The target was a cyclic nucleotide-binding domain-containing protein from a Nitrospirota bacterium.

Target sequence: MSKEVIEQLKNIKDEMIFEFLNEQDFVIIAPFFELKNYPLGTIVFKEGEPGEFIGFVLSGKLEVKKQTEFKGNQLIIAILGKGSMVGELSIFDEHKRSATVEAVEDTNLLIIKNDSINSLIEQFPYIGAKLLKGLIRILSLRLRKATERLTNIF

Starting minibinder sequence: MSEEEEKRAIISMLLPAVFDILDNSDGDEDDNERIKRSFRQLAADDETSVKEFLEIMLLFLYYVR

Folding the sequences together gives this model.
Amino acid sequence: MSKEVIEQLKNIKDEMIFEFLNEQDFVIIAPFFELKNYPLGTIVFKEGEPGEFIGFVLSGKLEVKKQTEFKGNQLIIAILGKGSMVGELSIFDEHKRSATVEAVEDTNLLIIKNDSINSLIEQFPYIGAKLLKGLIRILSLRLRKATERLTNIF
Amino acid sequence: MSEEEEKRAIISMLLPAVFDILDNSDGDEDDNERIKRSFRQLAADDETSVKEFLEIMLLFLYYVR
């Protein structure tokens, strides 16, 4: 289990919050992660649920869906493949899941639970700092891009 | 302009912007068409408020590459 996790972390290291981690860091953090398979049509989490984990897509495809207020229709707002992160929006701020995420192919995720994130940061604060730096970089890029796109509309 | 006319005008401006963003994104064409259909449905629904459209659009903007 841990060997497979280490290999998967190395495989995605440059695409996610792991950019600033070295090979030894992956060996150290691997026990905090777990691999989980979601067959086609399974729900990863639902809108309104508490955020309990972050997932990283290793293979397959996920749909991000939002429910409309009046008719309850499910709208597809994003489709996420290998190298995508899910569930990060609600893990640190006590907000509920903002959308439903469903597997639309047989999908493998690398998962870290909220309690495991907290334990990782407590036990290995230097590695925790590198992970948070990577997360801030990704969120900053997404915010800048979203802001630019909004400015171009108006 | 009535409130309903103003709502339709705003959504009519926003919907093509979503499509332009998708057309210039890294997403797969088939996947982008599914997202376009969802936004088309949202825009066509008379019950959709500008607020709801913008909230869903902001989530879309967060995810779109």

Every structure and binding verdict here came from prediction rather than measurement.

## Round 1: Positions 42 and 59

The binder received p.Leu42Tyr and p.Leu59Glu. Leu42, in helix 2, had touched target Leu75; Leu59, in helix 3, target Lys66 and Ile77. The pair was predicted to favor complex formation and became the baseline. Tyr42 additionally reached target Thr68, while Glu59 formed a salt bridge with target Lys66 and a hydrogen bond with Ser98. Broader packing, charge pairing or both probably helped.

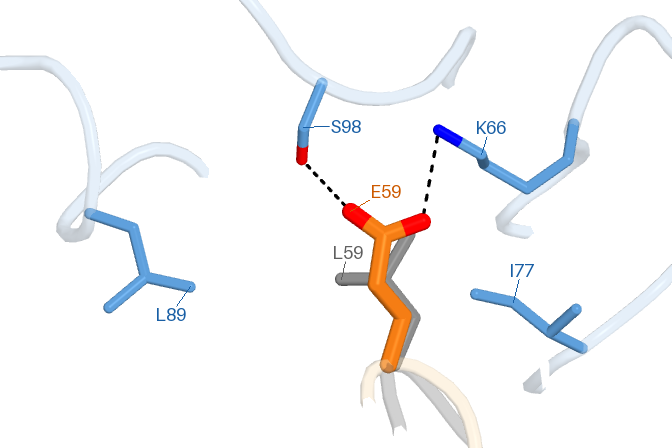
p.Leu59Glu, old side chain gray and new orange, with target Lys66, Ile77 and Ser98 in blue. Each close-up shows one of several predicted models, with close polar atoms joined by dashes; only those that persist from model to model count as bonds in the text.

## Round 2: Positions 56, 60 and 65

Next, p.Ile56Leu, p.Phe60Leu and p.Arg65Phe altered residues contacting target Leu75, Ile77 and Arg149, respectively. Modelling suggested poorer binding, so the baseline stayed. Leu56 added target Lys66 and Phe65 added Arg142, but Leu60 only grazed Ile77. Losing that aromatic packing may have outweighed the gains.

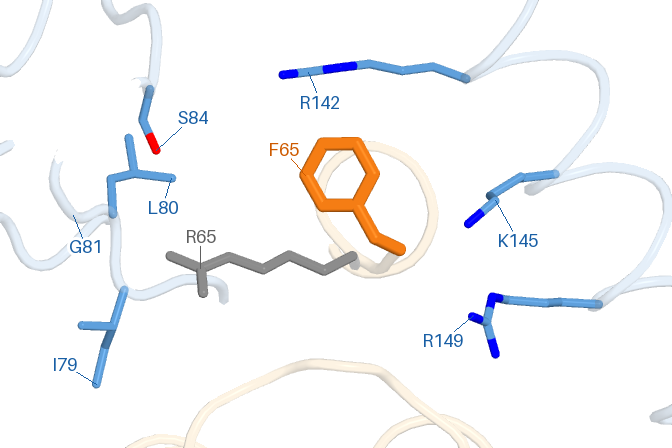
p.Arg65Phe with target Arg142, Lys145 and Arg149.

## Round 3: Positions 25 and 31

Before p.Ser25Asp and p.Asp31Glu, loop residue Ser25 brushed target Arg149, and Asp31 contacted target Lys61 and Ile79. The modelled interface afterward was plausibly far less stable, and both were dropped. Asp25 had no lasting contact, while Glu31 preserved the packing and Lys61 salt bridge, leaving the large decline unexplained.

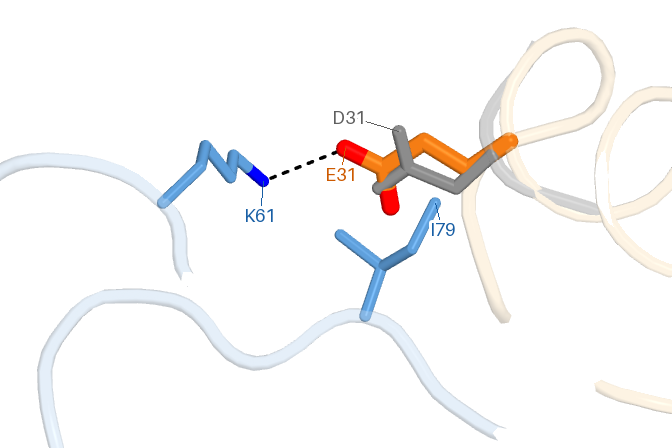
p.Asp31Glu with target Lys61 and Ile79.

## Round 4: Positions 6, 45 and 65

This round combined p.Glu6Lys, p.Asp45Asn and p.Arg65Pro. Glu6 lacked a steady partner, loop residue Asp45 touched target Phe70, and the Arg65 backbone hydrogen-bonded to target Arg149. The computed verdict was beneficial, and all three entered the baseline. Their contacts were unchanged, although binder Arg34 gained packing against target Glu63, and Glu59 against target Ile77. No single substitution could be credited.

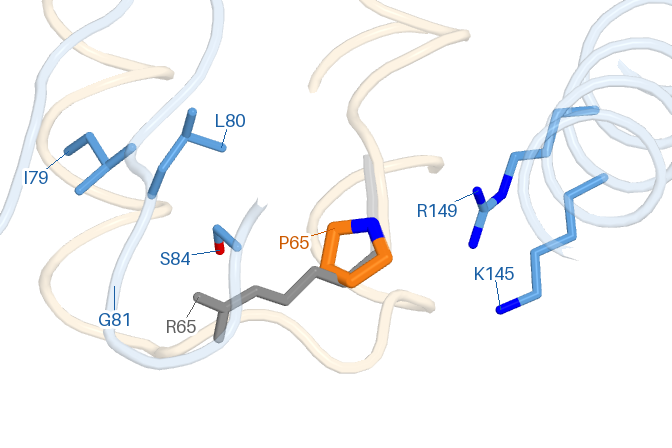
p.Arg65Pro with target Lys145 and Arg149.

## Round 5: Positions 45 and 47

The substitutions p.Asn45Lys and p.Glu47Arg changed two loop residues resting on target Phe70. They were predicted to disfavor complex formation and were discarded. Both new, positively charged side chains still touched Phe70, so the contacts offered no explanation.

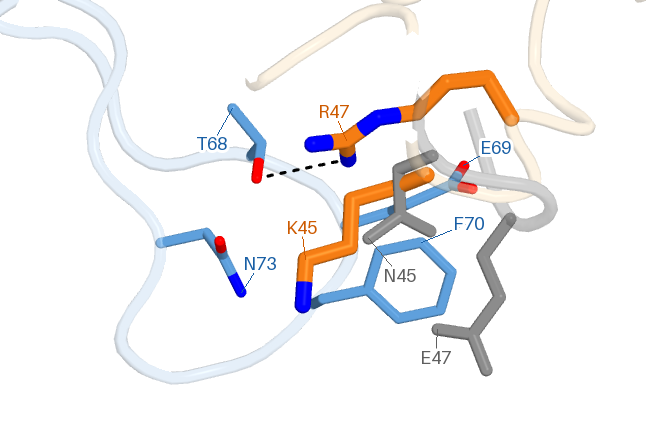
p.Asn45Lys and p.Glu47Arg with target Glu69, Phe70 and Asn73.

## Round 6: Position 13

In helix 1, p.Met13Lys replaced a methionine that skimmed target Phe154. Predictions suggested better binding, and it joined the baseline. Lys13 made no steady target contact. A charged residue may have suited this peripheral site, but no new interaction accounted for the gain.

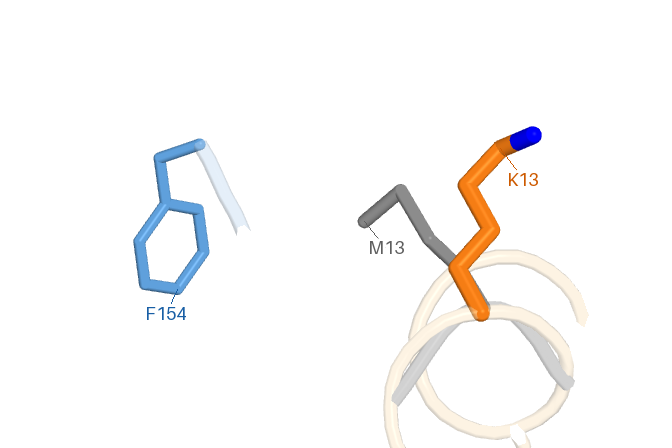
p.Met13Lys with target Phe154.

## Round 7: Position 61

In helix 3, p.Leu61Val shortened a side chain lying against target Arg149 and Leu150. The predicted interface was about as stable as before, and the baseline stayed. Val61 kept Leu150 and exchanged Arg149 for target Ala146, perhaps an even trade in packing.

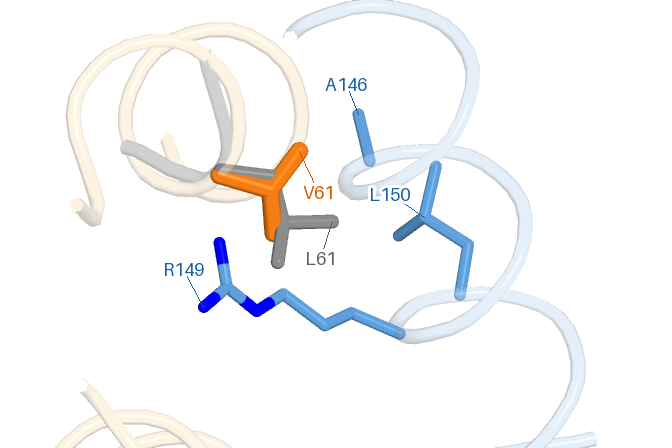
p.Leu61Val with target Ala146, Arg149 and Leu150.

## Round 8: Positions 38 and 47

Before p.Ser38Leu and p.Glu47Asp, Ser38 in helix 2 hydrogen-bonded to the target Ile76 backbone, and Glu47 brushed target Glu69 and Phe70. The computed verdict was strongly detrimental; neither was kept. Leu38 touched Ile76 without the bond, and Asp47 had no steady partner. Removing the hydroxyl may have left a polar group on the target strand unsatisfied, though this change was not tested alone.

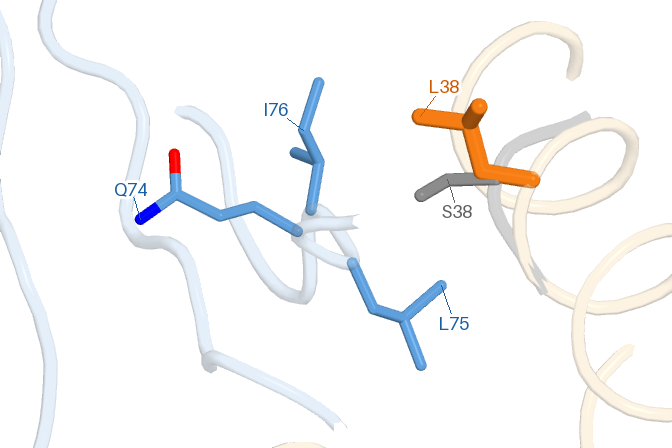
p.Ser38Leu with target Gln74, Leu75 and Ile76.

## Round 9: Positions 1 and 42

Here p.Met1Glu changed the unengaged N-terminus, and p.Tyr42Phe the ring against target Thr68 and Leu75. The pair was predicted to hinder complex formation and was dropped. Glu1 stayed unengaged and Phe42 kept both partners, but binder Glu52 lost Thr68. The tyrosine hydroxyl may have suited this polar loop, although an effect of Glu1 remained possible.

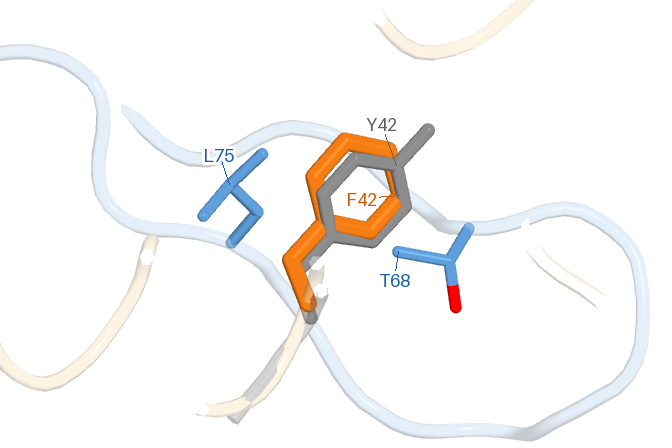
p.Tyr42Phe with target Thr68 and Leu75.

## Round 10: Positions 35, 38 and 59

This round introduced p.Ile35Met, p.Ser38Tyr and p.Glu59Asp. Ile35 had touched target Ala78 and Ile79, Ser38 target Ile76, and Glu59 target Lys66 and Ser98. Modelling suggested much poorer binding, so the baseline stood. Met35 packed more widely, but Tyr38 lost the backbone hydrogen bond. Asp59 kept the salt bridge yet was apparently too short for Ser98. Extra packing seemingly could not replace these bonds.

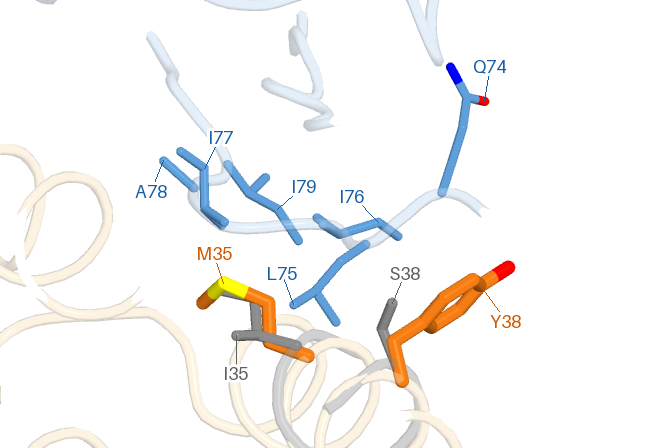
p.Ile35Met and p.Ser38Tyr with target Gln74 through Ile79.

## Round 11: Positions 54, 59 and 60

Helix 3 received p.Leu54Ala, p.Glu59Pro and p.Phe60Met. Leu54 had grazed target Phe154, Glu59 had engaged target Lys66 and Ser98, and Phe60 target Ile77. The modelled interface was plausibly less stable, and the set was discarded. Ala54 disengaged, Pro59 traded its polar bonds for Ile77 packing, and Met60 scarcely reached Ile77. Besides these losses, proline may have strained the helix.

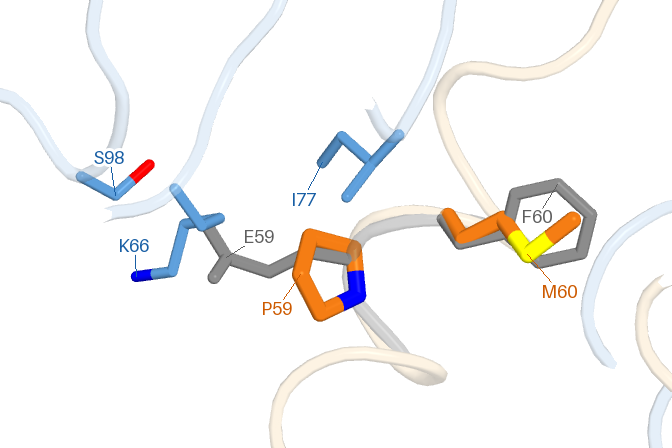
p.Glu59Pro and p.Phe60Met with target Lys66, Ile77 and Ser98.

## Round 12: Position 45

The reversion p.Asn45Asp changed a residue touching target Phe70. Its computed effect was inconsequential, and Asn45 stayed. Asp45 lay against target Lys71 instead. This tolerance suggested that round 4's gain owed more to p.Glu6Lys, p.Arg65Pro or both.

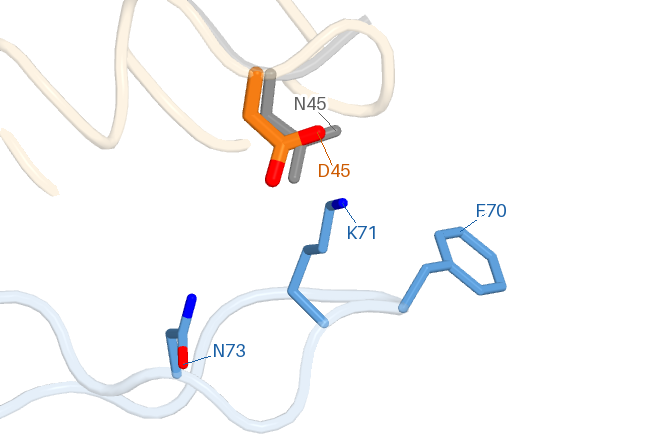
p.Asn45Asp with target Phe70, Lys71 and Asn73.

## Round 13: Position 21

In helix 1, p.Ile21Tyr enlarged a residue nestled against target Arg149 and Ile153. It was predicted to disfavor complex formation and was not kept. Tyr21 retained both partners and added a hydrogen bond to the Arg149 backbone. The contacts did not explain the decline; accommodating the ring may have cost more than the bond returned.

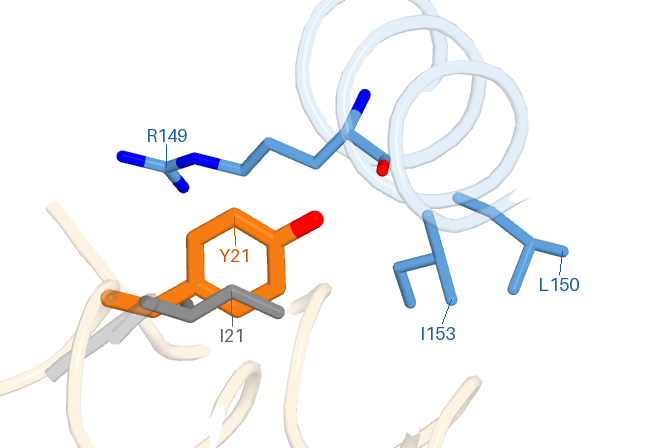
p.Ile21Tyr with target Arg149, Leu150 and Ile153.

## Round 14: Positions 42, 62 and 64

Next came p.Tyr42Trp, p.Tyr62Leu and p.Val64Ile. Tyr42 had touched target Thr68 and Leu75, and Val64 target Arg149. Tyr62, in helix 3, had hydrogen-bonded to target Glu88 and Arg142 while lying against Leu89 and Leu139. Predictions suggested far poorer binding, and the baseline remained. Trp42 and Ile64 preserved their contacts, but Leu62 lost both bonds and most packing, making it the likeliest, though unproven, cause.

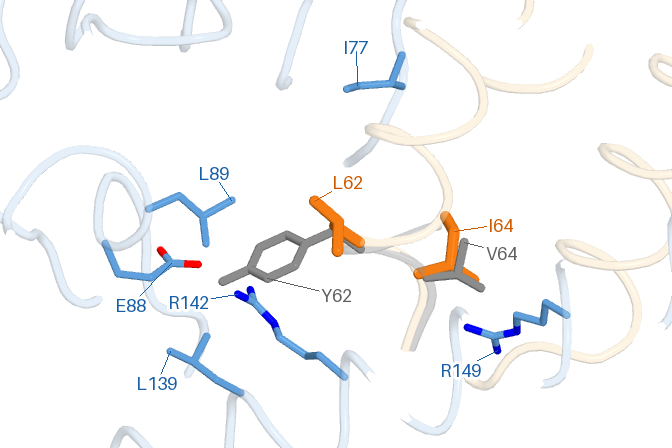
p.Tyr62Leu and p.Val64Ile with target Glu88, Leu89, Arg142 and Arg149.

## Round 15: Positions 45, 47 and 56

Before p.Asn45Leu, p.Glu47Lys and p.Ile56Leu, Asn45 touched target Phe70, Glu47 skimmed target Glu69 and Phe70, and Ile56 met target Leu75. The modelled interface was plausibly as stable as before; none was adopted. Leu45 added target Asn73, Lys47 remained marginal, and Leu56 added target Lys66. Leucine thus appeared tolerable at 56, pointing to the other substitutions for round 2's decline.

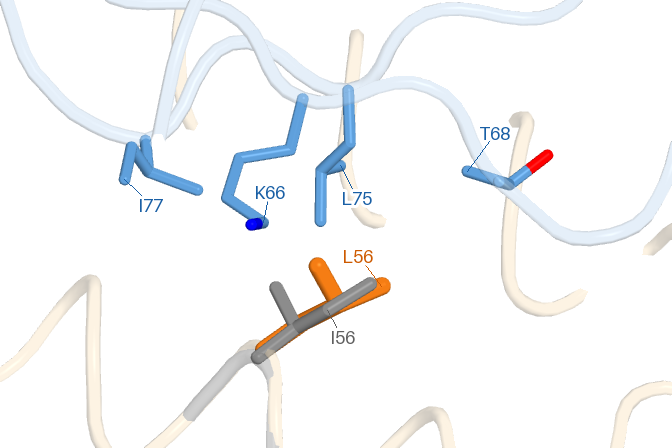
p.Ile56Leu with target Lys66 and Leu75.

## Round 16: Positions 38, 52 and 65

The substitutions p.Ser38Met, p.Glu52Asn and p.Pro65Tyr replaced residues hydrogen-bonded to target Ile76, Glu69 and Arg149, respectively. The computed verdict was detrimental, and the baseline held. Met38 touched target Leu75 and Ile76, Asn52 target Glu69, and Tyr65 target Lys145, but all three bonds vanished. A new bond from binder Tyr42 to target Glu69 apparently did not compensate.

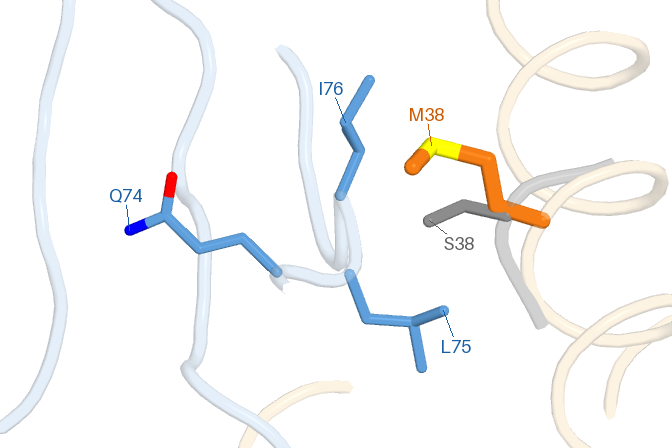
p.Ser38Met with target Gln74, Leu75 and Ile76.

## Round 17: Position 64

In the tail, p.Val64Leu changed a residue that touched target Arg149 and hydrogen-bonded to it through its own backbone. It was predicted to disfavor complex formation and was dropped. Leu64 kept both interactions, leaving the cause unclear; valine's compact shape may have suited the tail better.

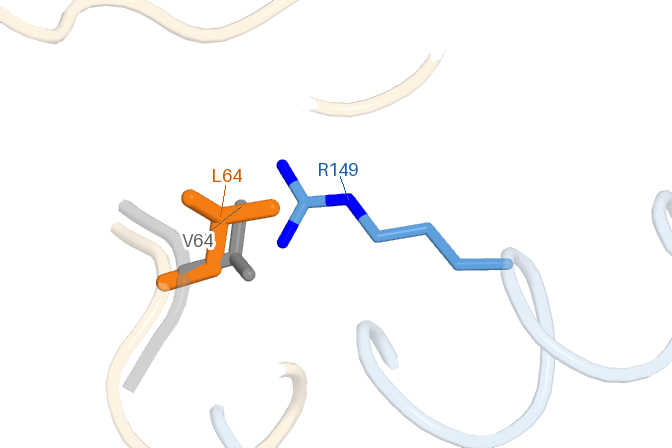
p.Val64Leu with target Arg149.

## Round 18: Positions 25, 52 and 65

Before p.Ser25Thr, p.Glu52Met and p.Pro65Thr, Ser25 brushed target Arg149, Glu52 contacted target Thr68 and Glu69, and the Pro65 backbone bonded to Arg149. Modelling suggested essentially unchanged binding, so the baseline stayed. Both threonines preserved those contacts. Met52 still touched Glu69 but lost the bond to its backbone and the Thr68 contact. Relief of like-charge repulsion, or binder Tyr42's new bond to Glu69, may have compensated.

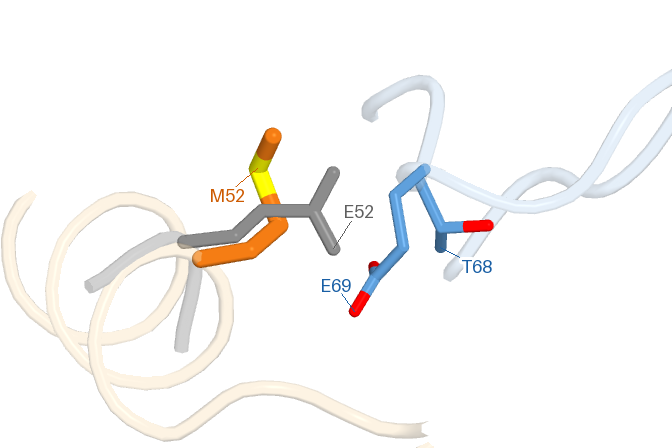
p.Glu52Met with target Thr68 and Glu69.

## The resulting design

The best design was the baseline from round 6, carrying p.Glu6Lys, p.Met13Lys, p.Leu42Tyr, p.Asp45Asn, p.Leu59Glu and p.Arg65Pro. It was predicted to bind far better than the start, with a confidently modelled interface.

Final sequence: MSEEEKKRAIISKLLPAVFDILDNSDGDEDDNERIKRSFRQYAANDETSVKEFLEIMLEFLYYVP

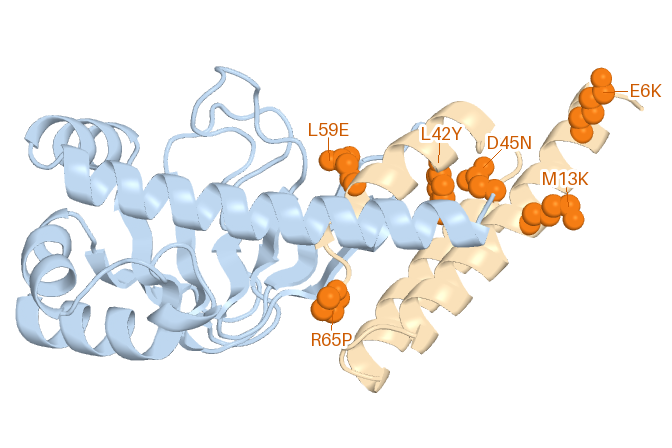
The final complex, target pale blue and binder pale orange, with substituted side chains as orange spheres.

## What the predictions favored

The predictions favored hydrophobic binder residues (Ile35, Phe39, Ile56, Phe60, Tyr63) along the target's Leu75 to Ile79 strand, and aliphatic ones (Ala17, Ile21, Leu58, Leu61) against its C-terminal helix. Around these, they favored Tyr42 against target Thr68 and Leu75, salt bridges from Asp31 and Arg34 to target Lys61 and Glu63, and a Val64–Pro65 tail offering its backbone to target Arg149.

Three polar residues appeared to anchor the interface, though none was varied alone: Ser38, a small hydroxyl for the target Ile76 backbone; Glu59, an acid long enough for target Lys66 and Ser98; and Tyr62, a hydroxyl-bearing ring for target Glu88 and Arg142.

The predictions disfavored designs that removed those anchors, placed tyrosine at 21 or leucine at 64, ended in an aromatic residue, or paired Asp25 with Glu31 or Lys45 with Arg47.